The binder covered a surface of the CoA-binding protein from Bdellovibrio bacteriovorus formed by helices, strands and their connecting loops. It was a 68-residue minibinder that met the target through its second and third helices and its tail. All structures and binding effects described here were predicted, not measured.

Target sequence: MKEKVAILGASKNPERYSYLALKMLQEYGHTVFPVNPGLNEIEGVPVTASLSDLQGIDTVTLYMNPKNLEPHVDKIIKLKPRRVIFNPGTESREIETALQNAGIETLEACTLVMLRTNQFEK

Starting binder: QRFRDILEEAENPEEAFEMFIPEFLEWAEENGLSDEEELRIAHAYMKEMRRYFARRAGEDDDDDDDYQ

Predicted complex (target, then binder):
């Protein structure tokens, strides 16, 4: 099942895995919404400044350390995605618990690995 | 051993990931890992890979673009 995926912490830097995640999610046929208040587009894909401007997102994949992630937690809860993926370096038990308490599935994984192993669409 | 060779040989993070994933999956199959174990262990390897390339690209380990 193809998903609508928001990348929180999207980047224009090809040396960052969030950049590769954008490309790979599109290669697998997903609709991707990169989020970064400092960018307008990444490789021709329009970038959204805030999660508050999105709706109907199935998965939020995190590429932002917990300190920088904290101000976005209420926006994630309001967005009500089906799940949130904590990629390497983004993990926080407190934030994960807050999302779970709001009824959102959380997963500590790597989006790229999930795609290559056919586990993203499970 | 194999993982360090990938880091030293790969020119960029994308190449490193593409070299890593088939080796990792072969190893995971040989060791009978569950899907949950597979994702968890890969997460740890990807964390090290991310940190390696952040250091190689600059001095700002804490200022990784993905973690602003």
């Amino acid at each position: 099942m193809k998903e609508k995926v928001a990348i929180l912490g999207a980047s224009k830097n090809p040396e960052r895995y969030s950049y590769l995640a954008l490309k790979m999610l599109q290669e697998y046929g997903h609709t991707v919404f990169p989020v970064n208040p400092g960018l307008n587009e990444i490789e021709g894909v329009p970038v959204t400044a805030s999660l508050s401007d999105l709706q109907g997102i199935d998965t939020v994949t995190l590429y932002m350390n917990p300190k920088n992630l904290e101000p976005h937690v209420d926006k994630i809860i309001k967005l009500k995605p089906r799940r949130v993926i904590f990629n390497p370096g983004t993990e926080s038990r407190e934030i994960e618990t807050a999302l779970q308490n709001a009824g959102i599935e959380t997963l500590e994984a790597c989006t790229l690995v999930m795609l290559r192993t056919n586990q993203f669409e499970k | 051993q194999r993982f360090r060779d990938i880091l030293e040989e790969a020119e960029n993070p994308e190449e490193a990931f593409e070299m890593f994933i088939p080796e990792f999956l072969e190893w995971a199959e040989e060791n009978g890992l569950s899907d949950e174990e597979e994702l968890r262990i890969a997460h740890a390897y990807m964390k090290e890979m991310r940190r390696y390339f952040a250091r190689r690209a600059g001095e700002d380990d804490d200022d990784d673009d993905d973690y602003q």

## Mutant 1: R50L

Taken on its own, R50L appeared to favor binding in the prediction. Arg50, on binder helix 3, had hydrogen-bonded to the backbone of target Pro88, whereas leucine only grazed that proline and target Tyr17. A nonpolar side chain may have suited these rings better than a charged one. The mutant became the current lead.

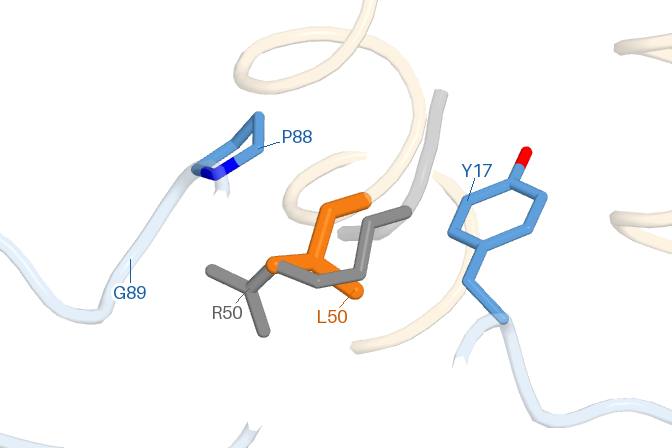
R50L near target Tyr17 and Pro88, with the old side chain gray, the new one orange and target residues blue. Here and below, any dashes link polar atoms that lie close in one sampled model; the text counts only contacts that most of the models share.

## Mutant 2: Y52H, D66F

Y52H with D66F yielded a binder predicted to grip more firmly than the current lead. In the tail, Phe66 traded aspartate's hydrogen bond to target Asn68 for hydrophobic packing on target Pro37 and Met64. Position 52 made no steady contact either way, so the phenylalanine was the likelier, though unisolated, cause. Both mutations were carried forward.

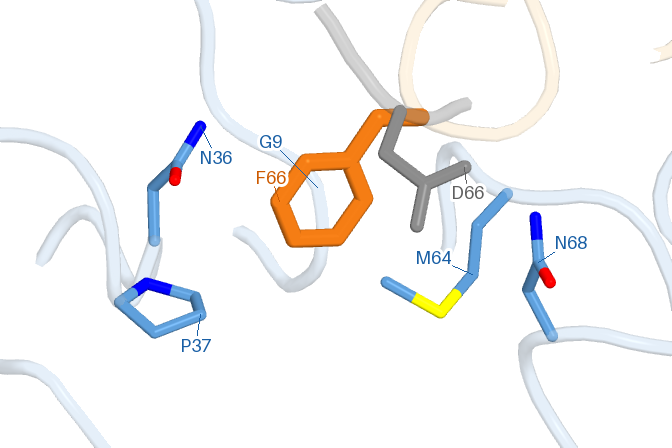
D66F with target Pro37, Met64 and Asn68.

## Mutant 3: E14Y, K47P

The E14Y, K47P mutant was computed to bind far less strongly than the current lead. Tyr14 lay against target Leu20, as glutamate had. Pro47 still touched target Pro88 but gave up lysine's salt bridge to target Glu91, and it may also have distorted helix 3. Neither mutation was kept.

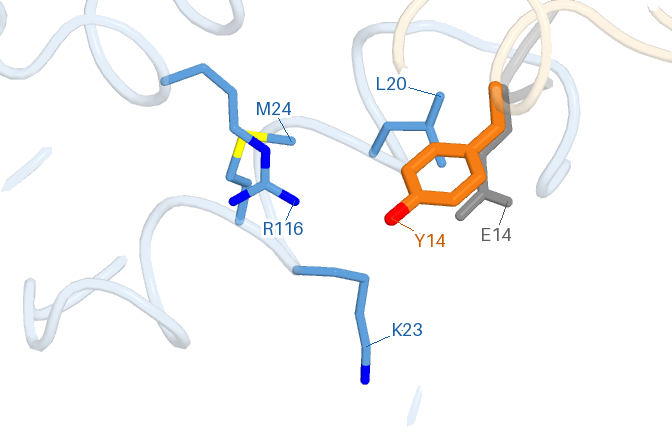
E14Y with target Leu20 and Lys23.

## Mutant 4: P13L, E38N

With P13L and E38N, predicted binding suffered badly. Leu13 reached more of the target, adding Arg16 and Leu20, but its backbone hydrogen bond moved from target Tyr17 to Glu15. The shorter Asn38 lost glutamate's hydrogen bond to target Gln119, which binder Asp35 and Leu39 also stopped touching. The pair was dropped.

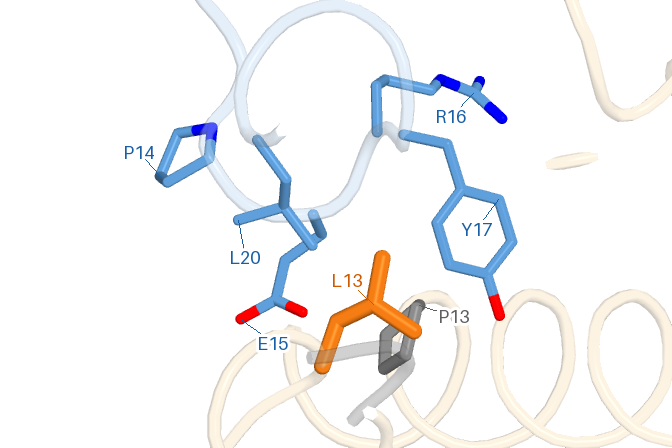
P13L with target Glu15, Arg16, Tyr17 and Leu20.

## Mutant 5: F17V, H43L

The F17V, H43L mutant was expected to bind much less tightly, and it could not be placed reliably on the target. Binder Phe17 had rested on target Leu112, Val113 and Arg116, while His43 had hydrogen-bonded to target Glu91 and the Phe86 backbone. Valine offered less hydrophobic surface and leucine no polar group, so either could have been responsible. Both were discarded.

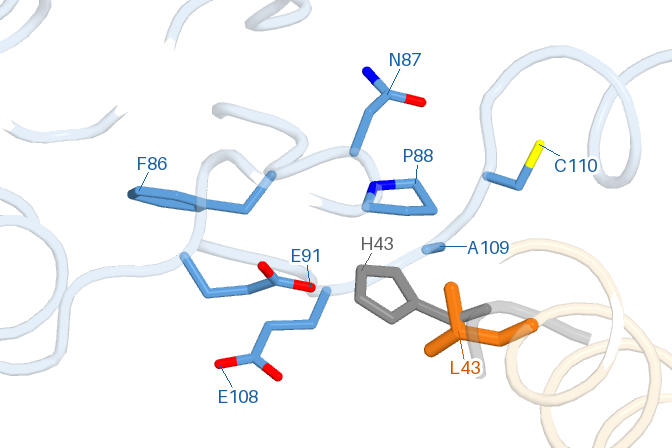
H43L with target Phe86, Pro88 and Glu91.

## Mutant 6: L25K, E38I

Taken together, L25K and E38I appeared to favor binding in the model. Leu25 had packed on target Thr117; the longer lysine hydrogen-bonded to the backbone of target Arg116, plausibly at a carbonyl exposed near the helix end. Ile38 gave up the bond to target Gln119 and only brushed it and Thr117. Their contributions were not separated, and both entered the current lead.

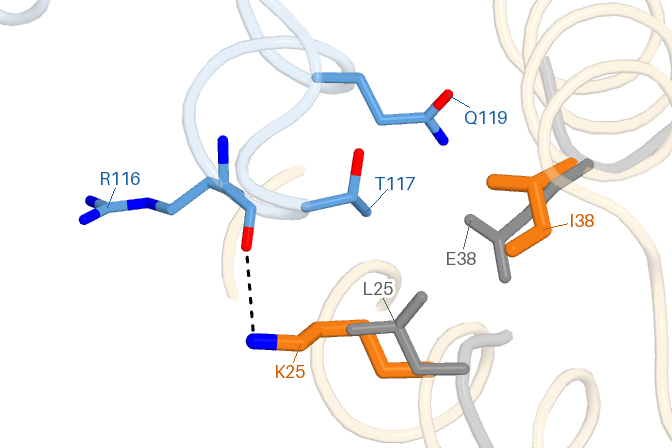
L25K and E38I with target Arg116, Thr117 and Gln119.

## Mutant 7: E14D, E18D

E14D with E18D gave a binder with a weaker predicted grip. Both helix 2 residues kept their charge but became shorter. Asp14 still touched target Leu20, whereas Asp18 lost the salt bridge to target Arg116, suggesting that reach mattered as well as charge. The current lead stood.

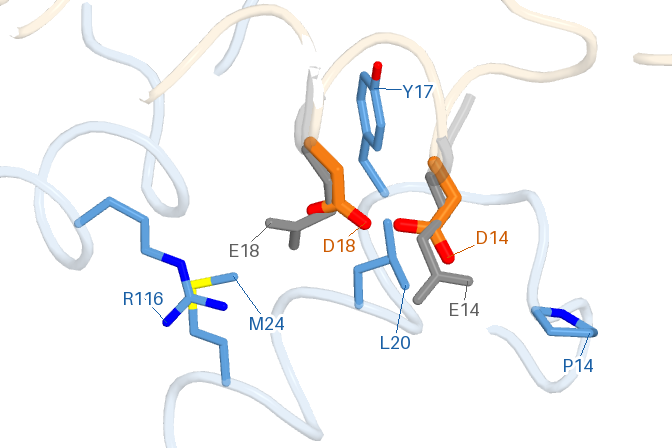
E14D and E18D with target Leu20 and Arg116.

## Mutant 8: M49K

The M49K mutant was modelled as binding far less strongly than the current lead. Met49, on helix 3, had only skimmed target Tyr17, and lysine formed a hydrogen bond to it. That bond may not have repaid the cost of removing water from a charged group beside the ring. Methionine stayed.

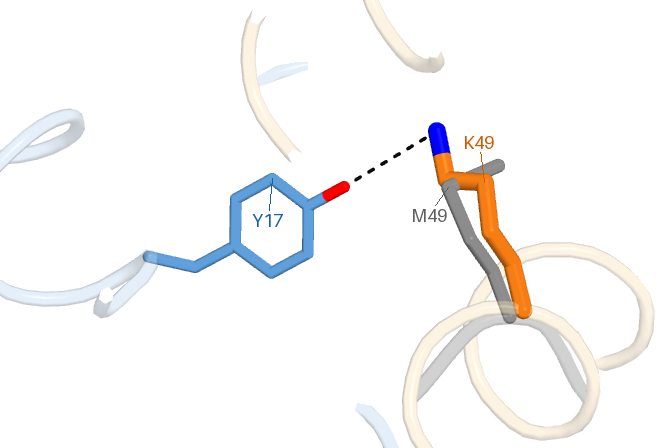
M49K with target Tyr17.

## Mutant 9: K25L, H43T

For K25L with H43T, computed binding fell sharply. Restoring Leu25 removed the bond to the backbone of target Arg116. Thr43 hydrogen-bonded to the backbone of target Cys110 instead of Phe86 and no longer touched target Glu91 or Glu108, probably being too short to fill histidine's place. Neither was retained.

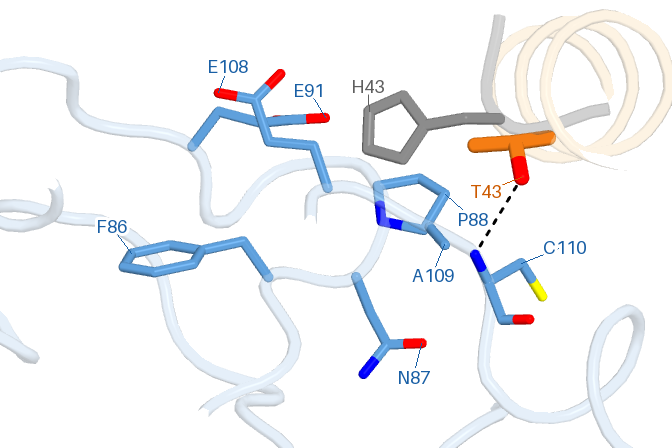
H43T with target Phe86, Glu91, Glu108 and Cys110.

## Mutant 10: P13R, A42L, D64E, D65Q

The mutant combining P13R, A42L, D64E and D65Q was expected to bind far less tightly, and its position on the target was uncertain. Arg13 brought a positive charge near target Arg16, and Leu42 added bulk where alanine already met target Val113. Either seemed a likelier cause than the tail mutations, where contact had been faint. All were dropped.

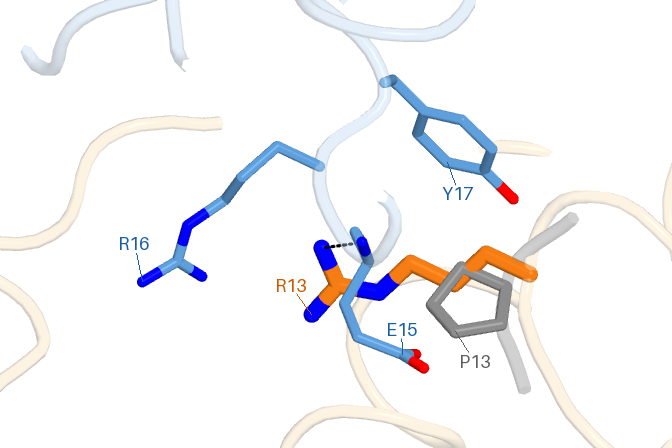
P13R with target Glu15, Arg16 and Tyr17.

## Mutant 11: E59Y

By itself, E59Y appeared roughly neutral for predicted binding. Glu59, on helix 3, had no steady partner, and tyrosine merely brushed target Arg16, apparently too little to matter. The current lead was unchanged.

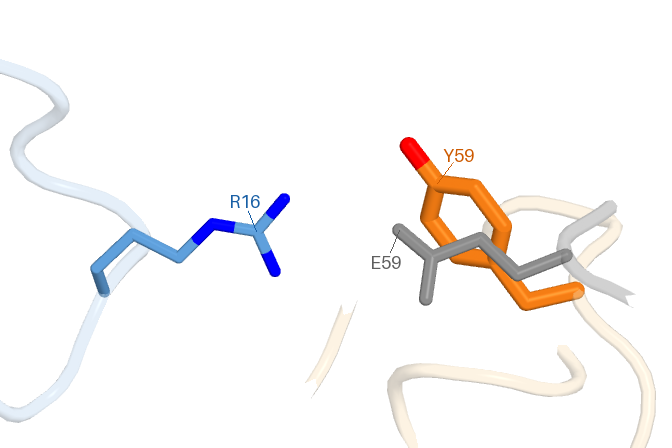
E59Y with target Arg16.

## Mutant 12: L39M, K47E, E59K, D65P

L39M, K47E, E59K and D65P yielded a binder predicted to hold much less firmly. Met39 kept leucine's contacts and added target Val113, while positions 59 and 65 remained peripheral. Glu47 replaced the salt bridge to target Glu91 with a like charge, and nearby binder His43 lost its bond to the target Phe86 backbone. Repulsion was a plausible cause, though not tested alone. The set was rejected.

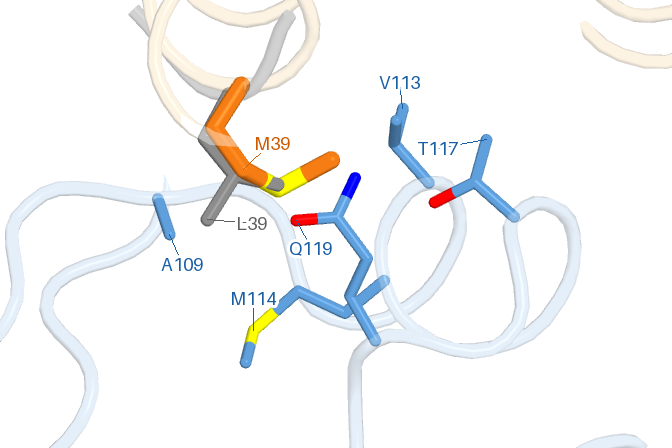
L39M with target Val113, Met114 and Gln119.

## Mutant 13: F17D

The F17D mutant was computed to bind far less strongly, with no dependable binding arrangement. Binder Phe17 had packed on target Tyr17, Leu112 and Arg116. A small, charged aspartate presumably could not replace that nonpolar surface, even with an arginine nearby. Phenylalanine stayed.

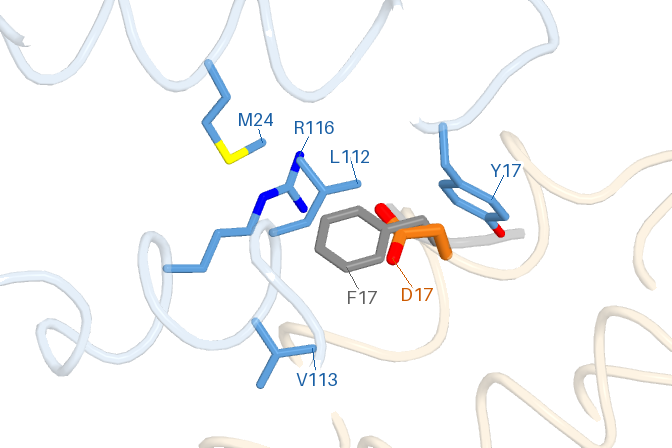
F17D with target Tyr17, Leu112 and Arg116.

## Mutant 14: E14Q

With E14Q, predicted binding was essentially unaffected. Glutamine lay on target Leu20 as glutamate had, suggesting that the charge was dispensable there. The current lead kept Glu14.

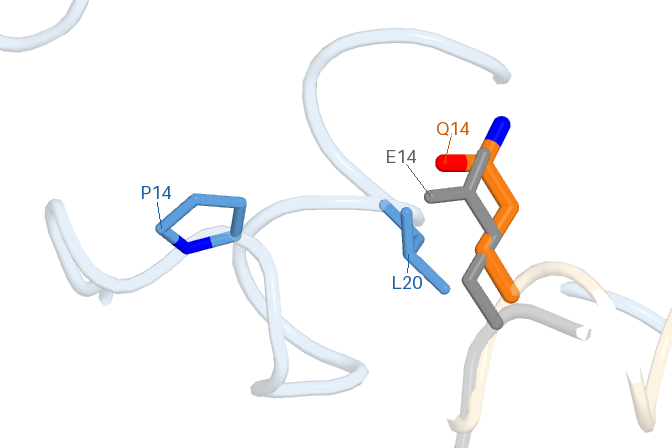
E14Q with target Leu20.

## Mutant 15: F17M, E18A

The F17M, E18A mutant was expected to bind much less tightly than the current lead. Met17 still packed on target Tyr17 and Leu112 but not Arg116, and Ala18 could not form the salt bridge to that arginine. Losing both holds on it probably explained the drop. Neither mutation was kept.

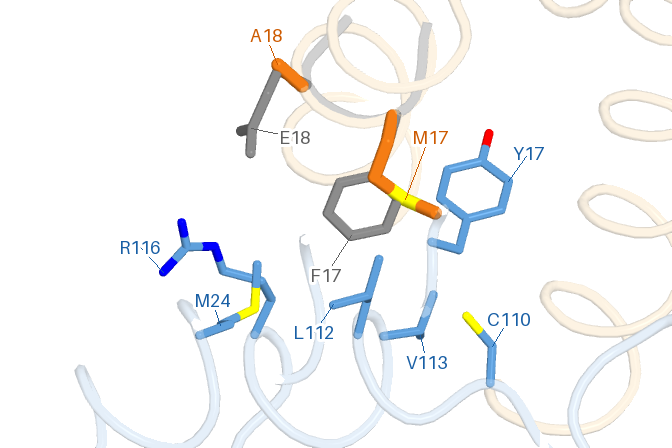
F17M and E18A with target Tyr17, Leu112 and Arg116.

## Mutant 16: A16V, K25Q

In combination, A16V and K25Q appeared to strongly disfavor modelled binding. Gln25 preserved the bond to the target Arg116 backbone and added packing on Thr117. Val16 grazed target Tyr17, where alanine had made no steady contact. The contacts did not explain the loss, although branched valine is a poorer helix former than alanine. Both were discarded.

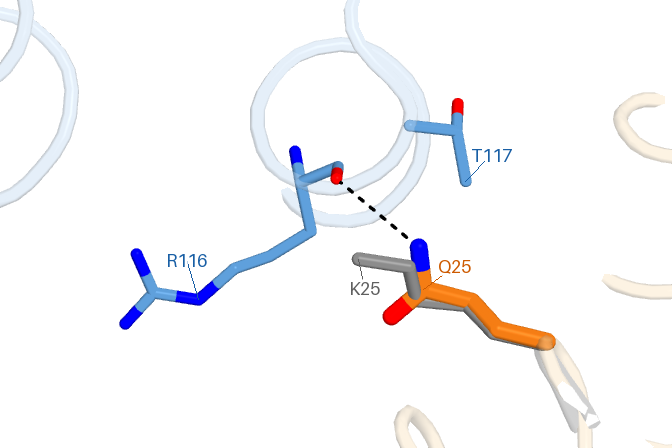
K25Q with target Arg116 and Thr117.

## Mutant 17: P13E

P13E gave a binder predicted to grip less firmly. Glu13 kept the packing and backbone hydrogen bond with target Tyr17 but lost contact with target Glu15. Like charges may have repelled, or proline's rigidity may have helped to set the start of helix 2. Proline was retained.

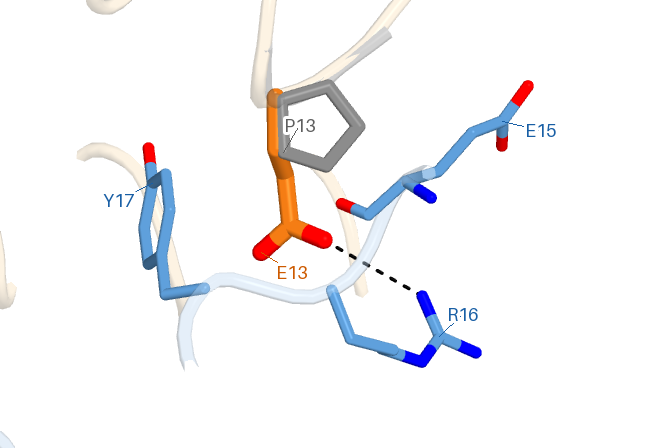
P13E with target Glu15 and Tyr17.

## Mutant 18: E9R, E15A, E29R, A42G

The mutant carrying E9R, E15A, E29R and A42G was computed to bind more strongly than the current lead. Binder positions 9, 15 and 29 made no steady contact before or after. Gly42 only grazed target Val113, on which alanine had packed, while binder Met46 gained contact with that valine and Leu39 with target Leu107. Helix 3 may have settled closer, or the reduced negative charge may have helped; no mutation was isolated. All were carried forward.

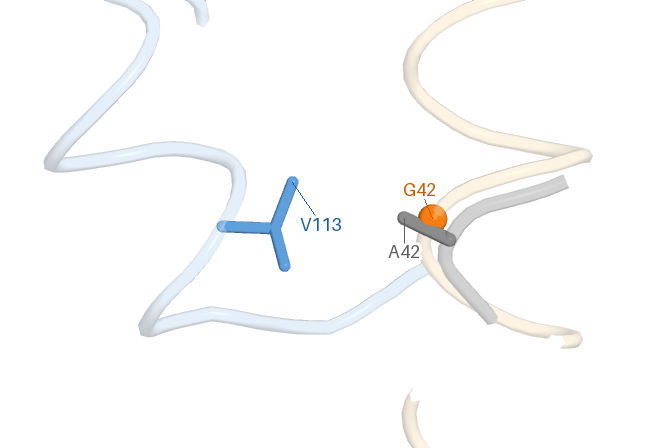
A42G with target Val113.

## What the target wanted

That last mutant was the best overall, with a confidently modelled interface and far better predicted binding than the start. It carried E9R, E15A, L25K, E29R, E38I, A42G, R50L, Y52H and D66F.

Final binder: QRFRDILERAENPEAAFEMFIPEFKEWARENGLSDEEILRIGHAYMKEMLRHFARRAGEDDDDDDFYQ

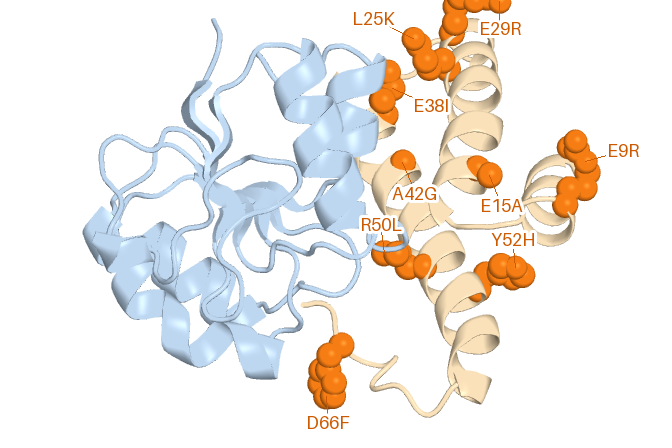
The final complex, with the target pale blue, the binder pale orange and side chains that differ from the start as orange spheres.

On binder helix 2, the predictions favored Pro13 against target Glu15 and Tyr17, and aromatic Phe17 on target Leu112, Val113 and Arg116. That arginine also met nonpolar Ile21, the long acidic side chain of Glu18 and, through its backbone, Lys25. Binder position 14 accepted glutamate or glutamine.

On helix 3, they favored hydrogen-bonding His43 and positive Lys47 facing target Glu91, with nonpolar Met46, Met49 and Leu50 around target Tyr17 and a small residue at position 42. Binder Asp35, Ile38 and Leu39 covered the region around target Thr117 and Gln119. In the tail, Tyr67 packed on target Tyr63 and Met64, while Phe66 kept no steady contact in the final model.

The clearest changes to avoid, each predicted to weaken binding alone, were glutamate at binder position 13, aspartate at 17 and lysine at 49. Shortening Glu18, replacing His43 or Lys47, and enlarging position 42 were disfavored too, but were tested only alongside other mutations.